Engineer: The target is Gp97. Its sequence: MSEEQVKTSREEQQEEQIEKLVLGKNDTFEKSYDFDELDLHIKVKMRYPTLRERARINAVREEILYGTTVQQPPAVITAYDALAHLDVCGIDVPEVLQLDKMGREDIAYKVGVDISQWMNRFRF

The starting design is a 92-residue minibinder: SNIENMTKEEIEELRKEVIKEAEEILEEVEEAMAQGNISQEIQNMRQYLTSMLSFLKNPSGIKSIMEDDPEQFAKDLIEMMEKIEKFKEALQ

The predicted pose of the binder on its target:
């Protein structure tokens, strides 16, 4: 005996969720990085930030720069912006990109460029 | 702007030049601080220069950018060199 009719409303909700996932297939950033000179092989994942999370990302970036953002080279700002994004929206963030760890600005810069390019794909 | 026409070799030479110029100006800034000039302007220069050098001297992420998008890195280097020139003017 099957439960055929109960599935109509649930099927519609599931189809809407699947449709959002298909339409938003780029709403999770995921990229693998190999830095052979460091013998470092990492995967970076993050969710696309909500408006609240974007505000929180900005606050984290300003906190970790201790208010020196205006006195930083743009490339350094990009690196610290990446760290802030991953702190708020990151998924299983590699240690080398964790806030307050022994980080590398050059790695964070590369990740930051990639995140920025990925996020720009959602502009209309 | 000739950024689109820069070869990877030219960009690497620009990186080395920015490092050299930054080190020279940083020495002047640190000498000024040793003589007691700790104005906010001098401290801002030191912050910018030390951050720039820390970033530029760690090559692995930069190598990845050079393989994927060398024009973005070249833009960043040119902005850094322009800032160094402004620091030189301010120190005169």
């Amino acid at each position: 005996m099957s439960e055929e009719q109960v599935k109509t409303s649930r099927e519609e909700q599931q189809e809407e969720q699947i449709e959002k996932l298909v339409l938003g297939k780029n709403d999770t950033f995921e990229k693998s990085y190999d830095f052979d000179e460091l013998d470092l092989h990492i995967k970076v994942k993050m969710r696309y930030p909500t408006l609240r999370e974007r505000a929180r990302i900005n606050a984290v970036r300003e906190e970790i720069l201790y208010g020196t953002t205006v006195q930083q080279p743009p490339a350094v700002i990009t690196a610290y912006d990446a760290l802030a994004h991953l702190d708020v929206c990151g998924i299983d963030v590699p240690e080398v990109l964790q806030l307050d760890k022994m980080g590398r600005e050059d790695i964070a810069y590369k990740v930051g460029v990639d995140i920025s390019q990925w996020m720009n794909r959602f502009r209309f | 702007s000739n950024i689109e026409n820069m070869t990877k070799e030219e960009i690497e030479e620009l990186r080395k030049e920015v490092i050299k110029e930054a080190e020279e100006i940083l020495e002047e800034v640190e000498e000024a601080m040793a003589q007691g000039n700790i104005s906010q302007e001098i401290q801002n220069m030191r912050q910018y220069l030390t951050s720039m050098l820390s970033f530029l001297k760690n090559p692995s992420g930069i190598k990845s950018i050079m393989e994927d998008d060398p024009e973005q890195f070249a833009k960043d280097l040119i902005e850094m060199m322009e800032k160094i020139e402004k620091f030189k003017e301010a120190l005169q």

Where does it sit?

Analyst: On a mostly helical surface. Binder helix 2 runs from target Gln71 and Pro73 toward Glu105, helix 3 reaches Glu37, Asp106 and Lys110, and helix 4 meets Tyr109. All structures and binding effects here are computed estimates, untested by experiment.

Engineer: How does p.Gln47Arg + p.Gly61Glu change affinity for the target?

Analyst: Probably lowers it, so both are dropped. Binder Gln47 only grazes the target, while Gly61 hydrogen-bonds through its backbone to target Asp106. Glutamate there could crowd and repel that aspartate, but the variant has no reliable pose, and either mutation could be responsible.

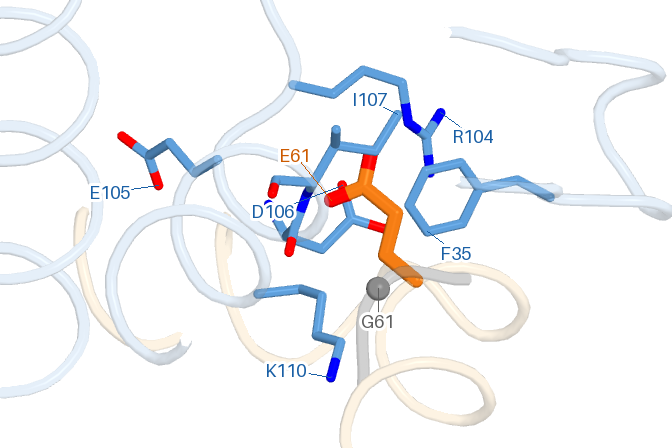
p.Gly61Glu overlaid on the earlier pose near target Asp106 and Lys110, with the old side chain gray, the new one orange and target residues blue. The close-ups each come from a single predicted structure, whose polar contacts are dashed; only those that persist from model to model count as bonds in the text.

Engineer: Say what p.Lys63Arg does to the interaction.

Analyst: Nothing notable is predicted. Either positive side chain on binder helix 3 forms a salt bridge with target Glu37. We keep lysine.

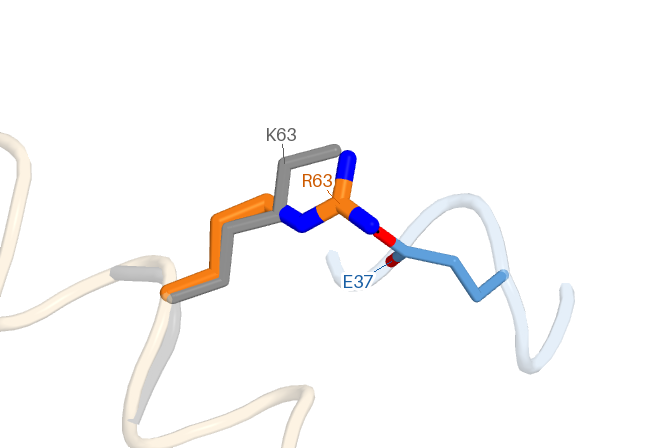
p.Lys63Arg beside target Glu37.

Engineer: Quick sanity check on p.Ser64Glu: gain, loss, or wash?

Analyst: A predicted wash, so serine stays. Binder Ser64 rests against target Lys110. Glutamate might pair with that lysine, but the pose is too uncertain to tell.

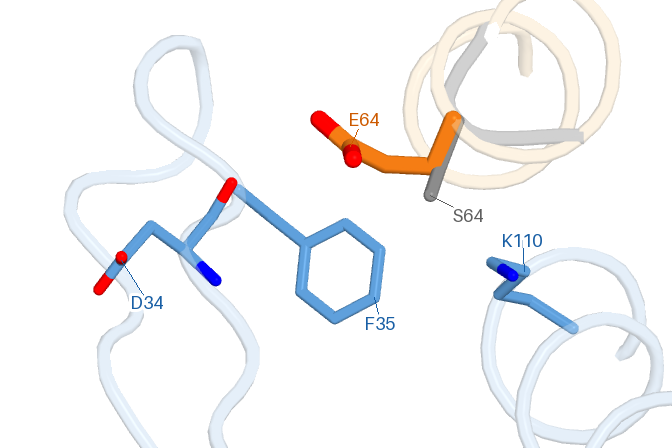
p.Ser64Glu with target Asp34, Phe35 and Lys110.

Engineer: Would the binder bind better or worse after p.Gln47Ile?

Analyst: Better, by prediction, and it joins the working design. Glutamine on helix 2 skims target Thr68, Gln71 and Gln72; isoleucine settles against Thr68 and Gln71, probably because its branched, nonpolar shape fits their carbon atoms. Elsewhere, binder Ser64 gains contact with target Phe35 and a hydrogen bond to Lys110, while binder Asp69 loses its bond to target Gln117.

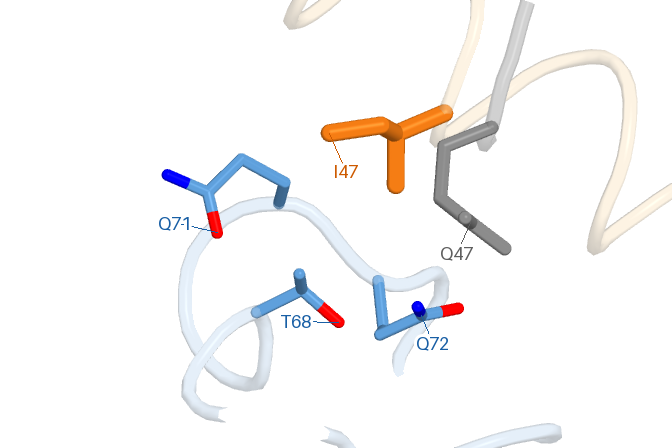
p.Gln47Ile with target Thr68, Gln71 and Gln72.

Engineer: What does p.Ser51Val + p.Ser64Ala do to affinity?

Analyst: Probably lowers it sharply, and both serines stay. Binder Ser51 hydrogen-bonds to target Gln72, and binder Ser64 to target Lys110. Neither replacement has a hydroxyl, which may explain the drop, but no dependable pose emerges and the mutations aren't separated.

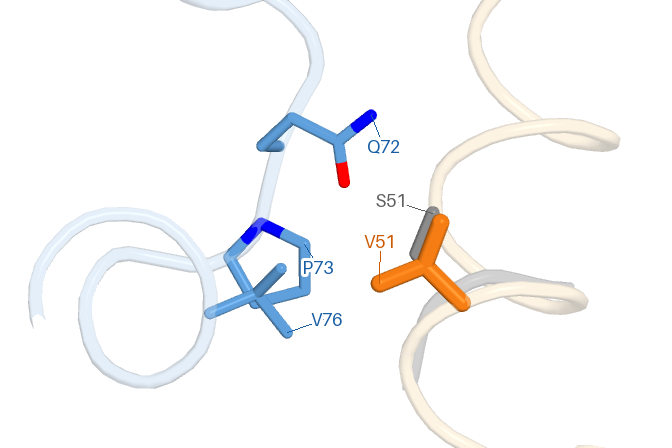
p.Ser51Val overlaid on the earlier pose, with target Gln72, Pro73 and Val76.

Engineer: Say what the binder's p.Gln72Glu does to the interaction.

Analyst: It should hold, and we keep glutamine. This helix 4 position only brushes target Tyr109, plus Val113 after the mutation, so it seems too peripheral for the charge to matter.

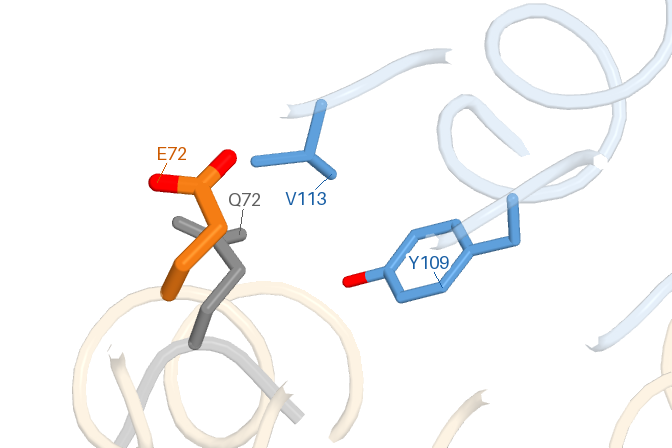
Binder p.Gln72Glu near target Tyr109 and Val113.

Engineer: Quick check on p.Ser54Arg + p.Glu79Ala: gain, loss, or wash?

Analyst: A predicted gain, and both are carried forward. Binder Ser54 hardly reaches target Glu105, whereas the long, positive arginine lies against it and forms a salt bridge. On helix 4, alanine gives up glutamate's contact with target Pro74. The bridge is a plausible cause, though neither mutation is tried alone.

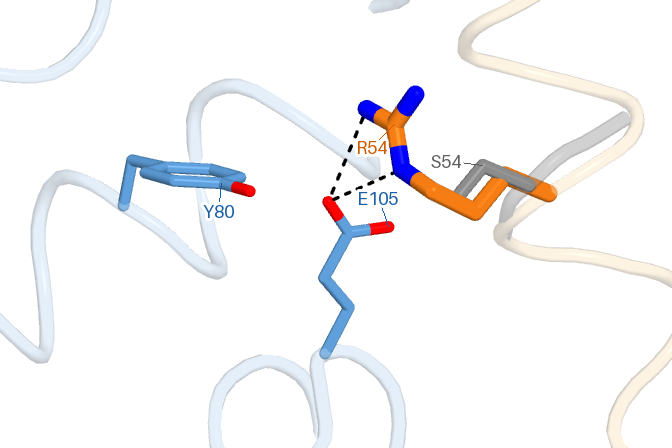
p.Ser54Arg with target Tyr80 and Glu105.

Engineer: Would binding be better or worse after p.Asn44Lys + p.Phe55Glu?

Analyst: Much worse, the prediction says, so neither is kept. Binder Asn44 touches target Gln71, and Phe55 nestles among target Ala75, Val76, Glu105 and Tyr109. Glutamate would put negative charge into a largely nonpolar patch with an acidic rim. That is a likely culprit, but the pose is unresolved and Lys44 may contribute.

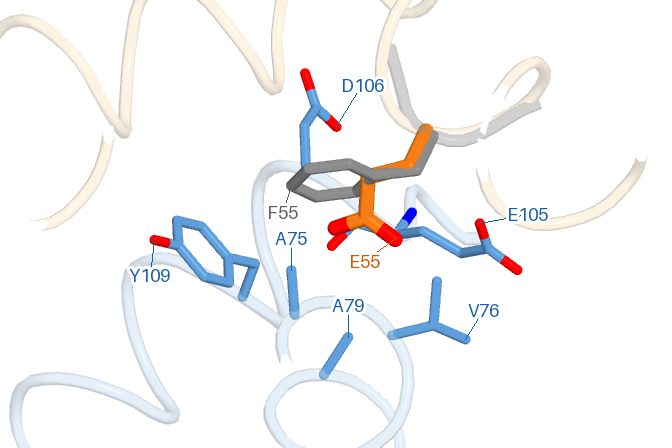
p.Phe55Glu overlaid on the earlier pose, among target Ala75, Val76, Glu105 and Tyr109.

Engineer: How does p.Met52Gln + p.Phe55Tyr change affinity?

Analyst: Probably lowers it greatly, and both are discarded. Binder Met52 has only glancing contact with target Pro73. Tyrosine keeps the ring at 55 but adds a hydroxyl the patch may not accommodate; glutamine at 52 might instead disturb the binder's own packing. No trustworthy pose settles it.

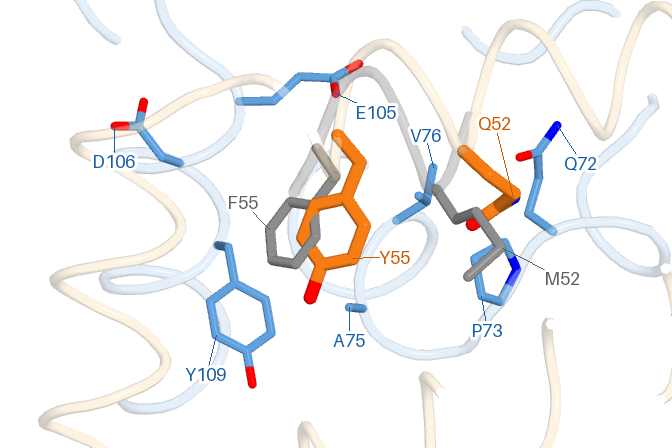
p.Met52Gln + p.Phe55Tyr with target Pro73, Ala75, Val76 and Tyr109.

Engineer: Say what p.Ser64Thr does to the interaction.

Analyst: It is predicted to loosen it, so serine stays. In this comparison, serine touches target Phe35, and threonine, with its extra methyl, also reaches Lys110. Binder Phe55 gains contact with target Asp106, while binder Lys63 loses some with target Glu37. These contacts don't clearly explain the decline.

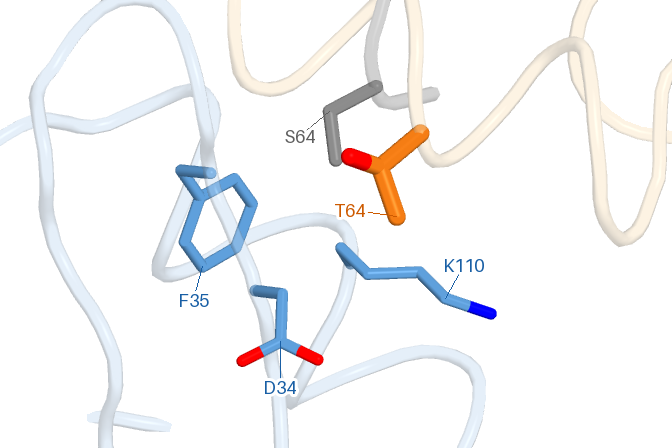
p.Ser64Thr with target Asp34, Phe35 and Lys110.

Engineer: Sanity check on p.Ser60Gly + p.Ala79Lys: gain, loss, or wash?

Analyst: An expected wash; the working design stands. Glycine gives up binder Ser60's hydrogen bond to target Glu37 and its contact with Leu38, while lysine at binder 79 just grazes target Pro74. That bond looks dispensable, unless the two effects cancel.

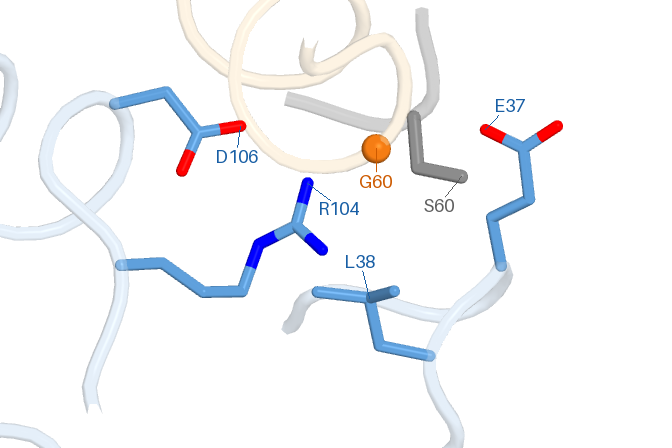
p.Ser60Gly with target Glu37, Leu38, Arg104 and Asp106.

Engineer: Better or worse binding after p.Arg54Leu + p.Ser60Ala?

Analyst: Far worse, as modelled, so both are rejected. Leucine loses the salt bridge to target Glu105. Alanine loses the hydrogen bond to target Glu37, though it touches Phe35 and Leu38 and its backbone bonds to Asp106. Binder Ile47 and Phe55 also slip off target Thr68 and Val76, respectively. Since the Gly60 variant holds, I suspect position 54, without proof.

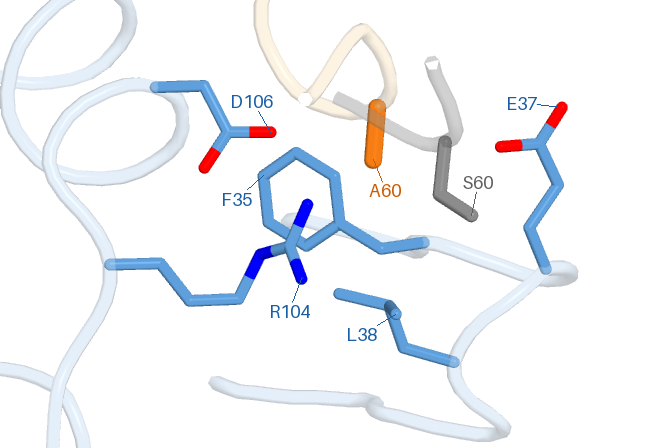
p.Ser60Ala with target Phe35, Glu37, Leu38 and Asp106.

Engineer: How does p.Asn58Asp change affinity?

Analyst: Probably lowers it, and we keep asparagine. In the binder loop after helix 2, Asn58 hydrogen-bonds to target Arg104 and touches Asp106. Aspartate makes a salt bridge with Arg104 but brings like charge close to Asp106, and that repulsion may outweigh the bridge.

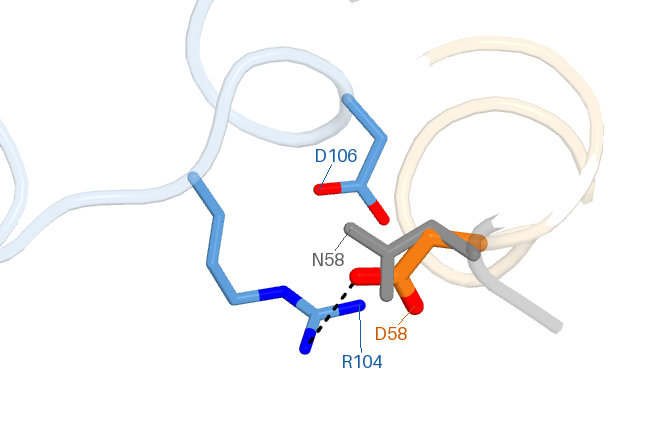
p.Asn58Asp with target Arg104 and Asp106.

Engineer: Say what p.Pro59Met does to the interaction.

Analyst: It is predicted to tighten it, and enters the working design. Proline, at the start of binder helix 3, has no lasting target contact, and methionine only skims target Arg104 and Asp106. That explains little; removing proline may free the backbone and restore an amide hydrogen near Asp106.

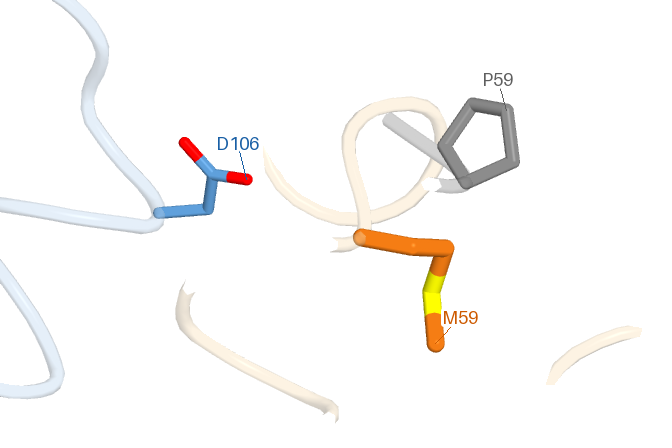
p.Pro59Met near target Asp106.

Engineer: Quick check on p.Asn44Glu + p.Lys63Gln: gain, loss, or wash?

Analyst: A computed wash, so neither is adopted. Glu44 keeps asparagine's contact with target Gln71 and adds a hydrogen bond. Binder position 63 only brushes target Glu37 here, as lysine or glutamine, so its charge may count for little.

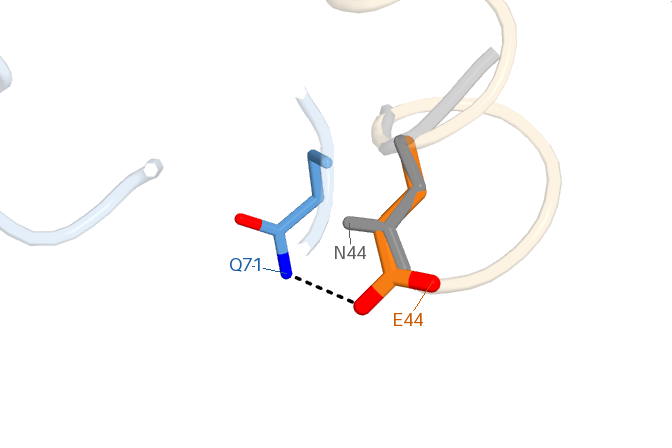
p.Asn44Glu beside target Gln71.

Engineer: Would the binder bind better or worse after p.Asn58Gln + p.Ser64Thr?

Analyst: Better, by prediction, and both are kept. Asn58 rests against target Arg104 and Asp106; the longer, still neutral glutamine hydrogen-bonds to the backbone of Glu105 and Asp106. Thr64 adds target Phe35 to serine's contact with Lys110. Threonine alone fares worse in an earlier working design, which hints at Gln58, but the two may act together.

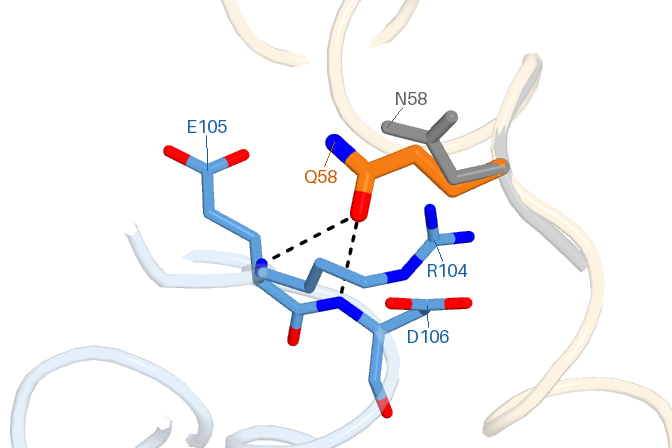
p.Asn58Gln with target Arg104, Glu105 and Asp106.

Engineer: Which design comes out best?

Analyst: That one, carrying p.Gln47Ile + p.Ser54Arg + p.Asn58Gln + p.Pro59Met + p.Ser64Thr + p.Glu79Ala. It is predicted to bind far better than the start, with a confidently modelled interface.

Its sequence: SNIENMTKEEIEELRKEVIKEAEEILEEVEEAMAQGNISQEIQNMRIYLTSMLRFLKQMSGIKTIMEDDPEQFAKDLIAMMEKIEKFKEALQ

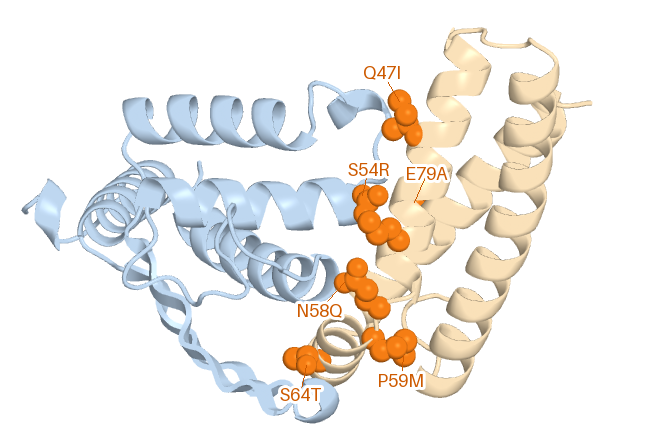
The final complex, with the target pale blue, the binder pale orange and side chains that differ from the start as orange spheres.

Engineer: So what does this target want from a binder?

Analyst: Along binder helix 2, the predictions favor nonpolar Ile47 against target Thr68 and Gln71, a small hydroxyl at 51 for target Gln72, positive Arg54 for target Glu105, and Phe55 in the patch around target Val76 and Tyr109. Around target Asp106, they favor a neutral amide at binder 58, methionine over proline at 59, and Gly61, with the backbone of 59 to 61 supplying hydrogen bonds. Binder Tyr48 on target Pro73, and binder Ile65, Phe73 and Asp76 on target Tyr109, also carry the modelled interface but are never varied. Binder positions 63 and 72 look tolerant.

The predictions argue against negative charge beside target Asp106, polar replacements for Phe55, and giving up the Ser51 hydroxyl or Arg54 charge. Apart from Asp58, those warnings rest on paired mutations, so they are less certain.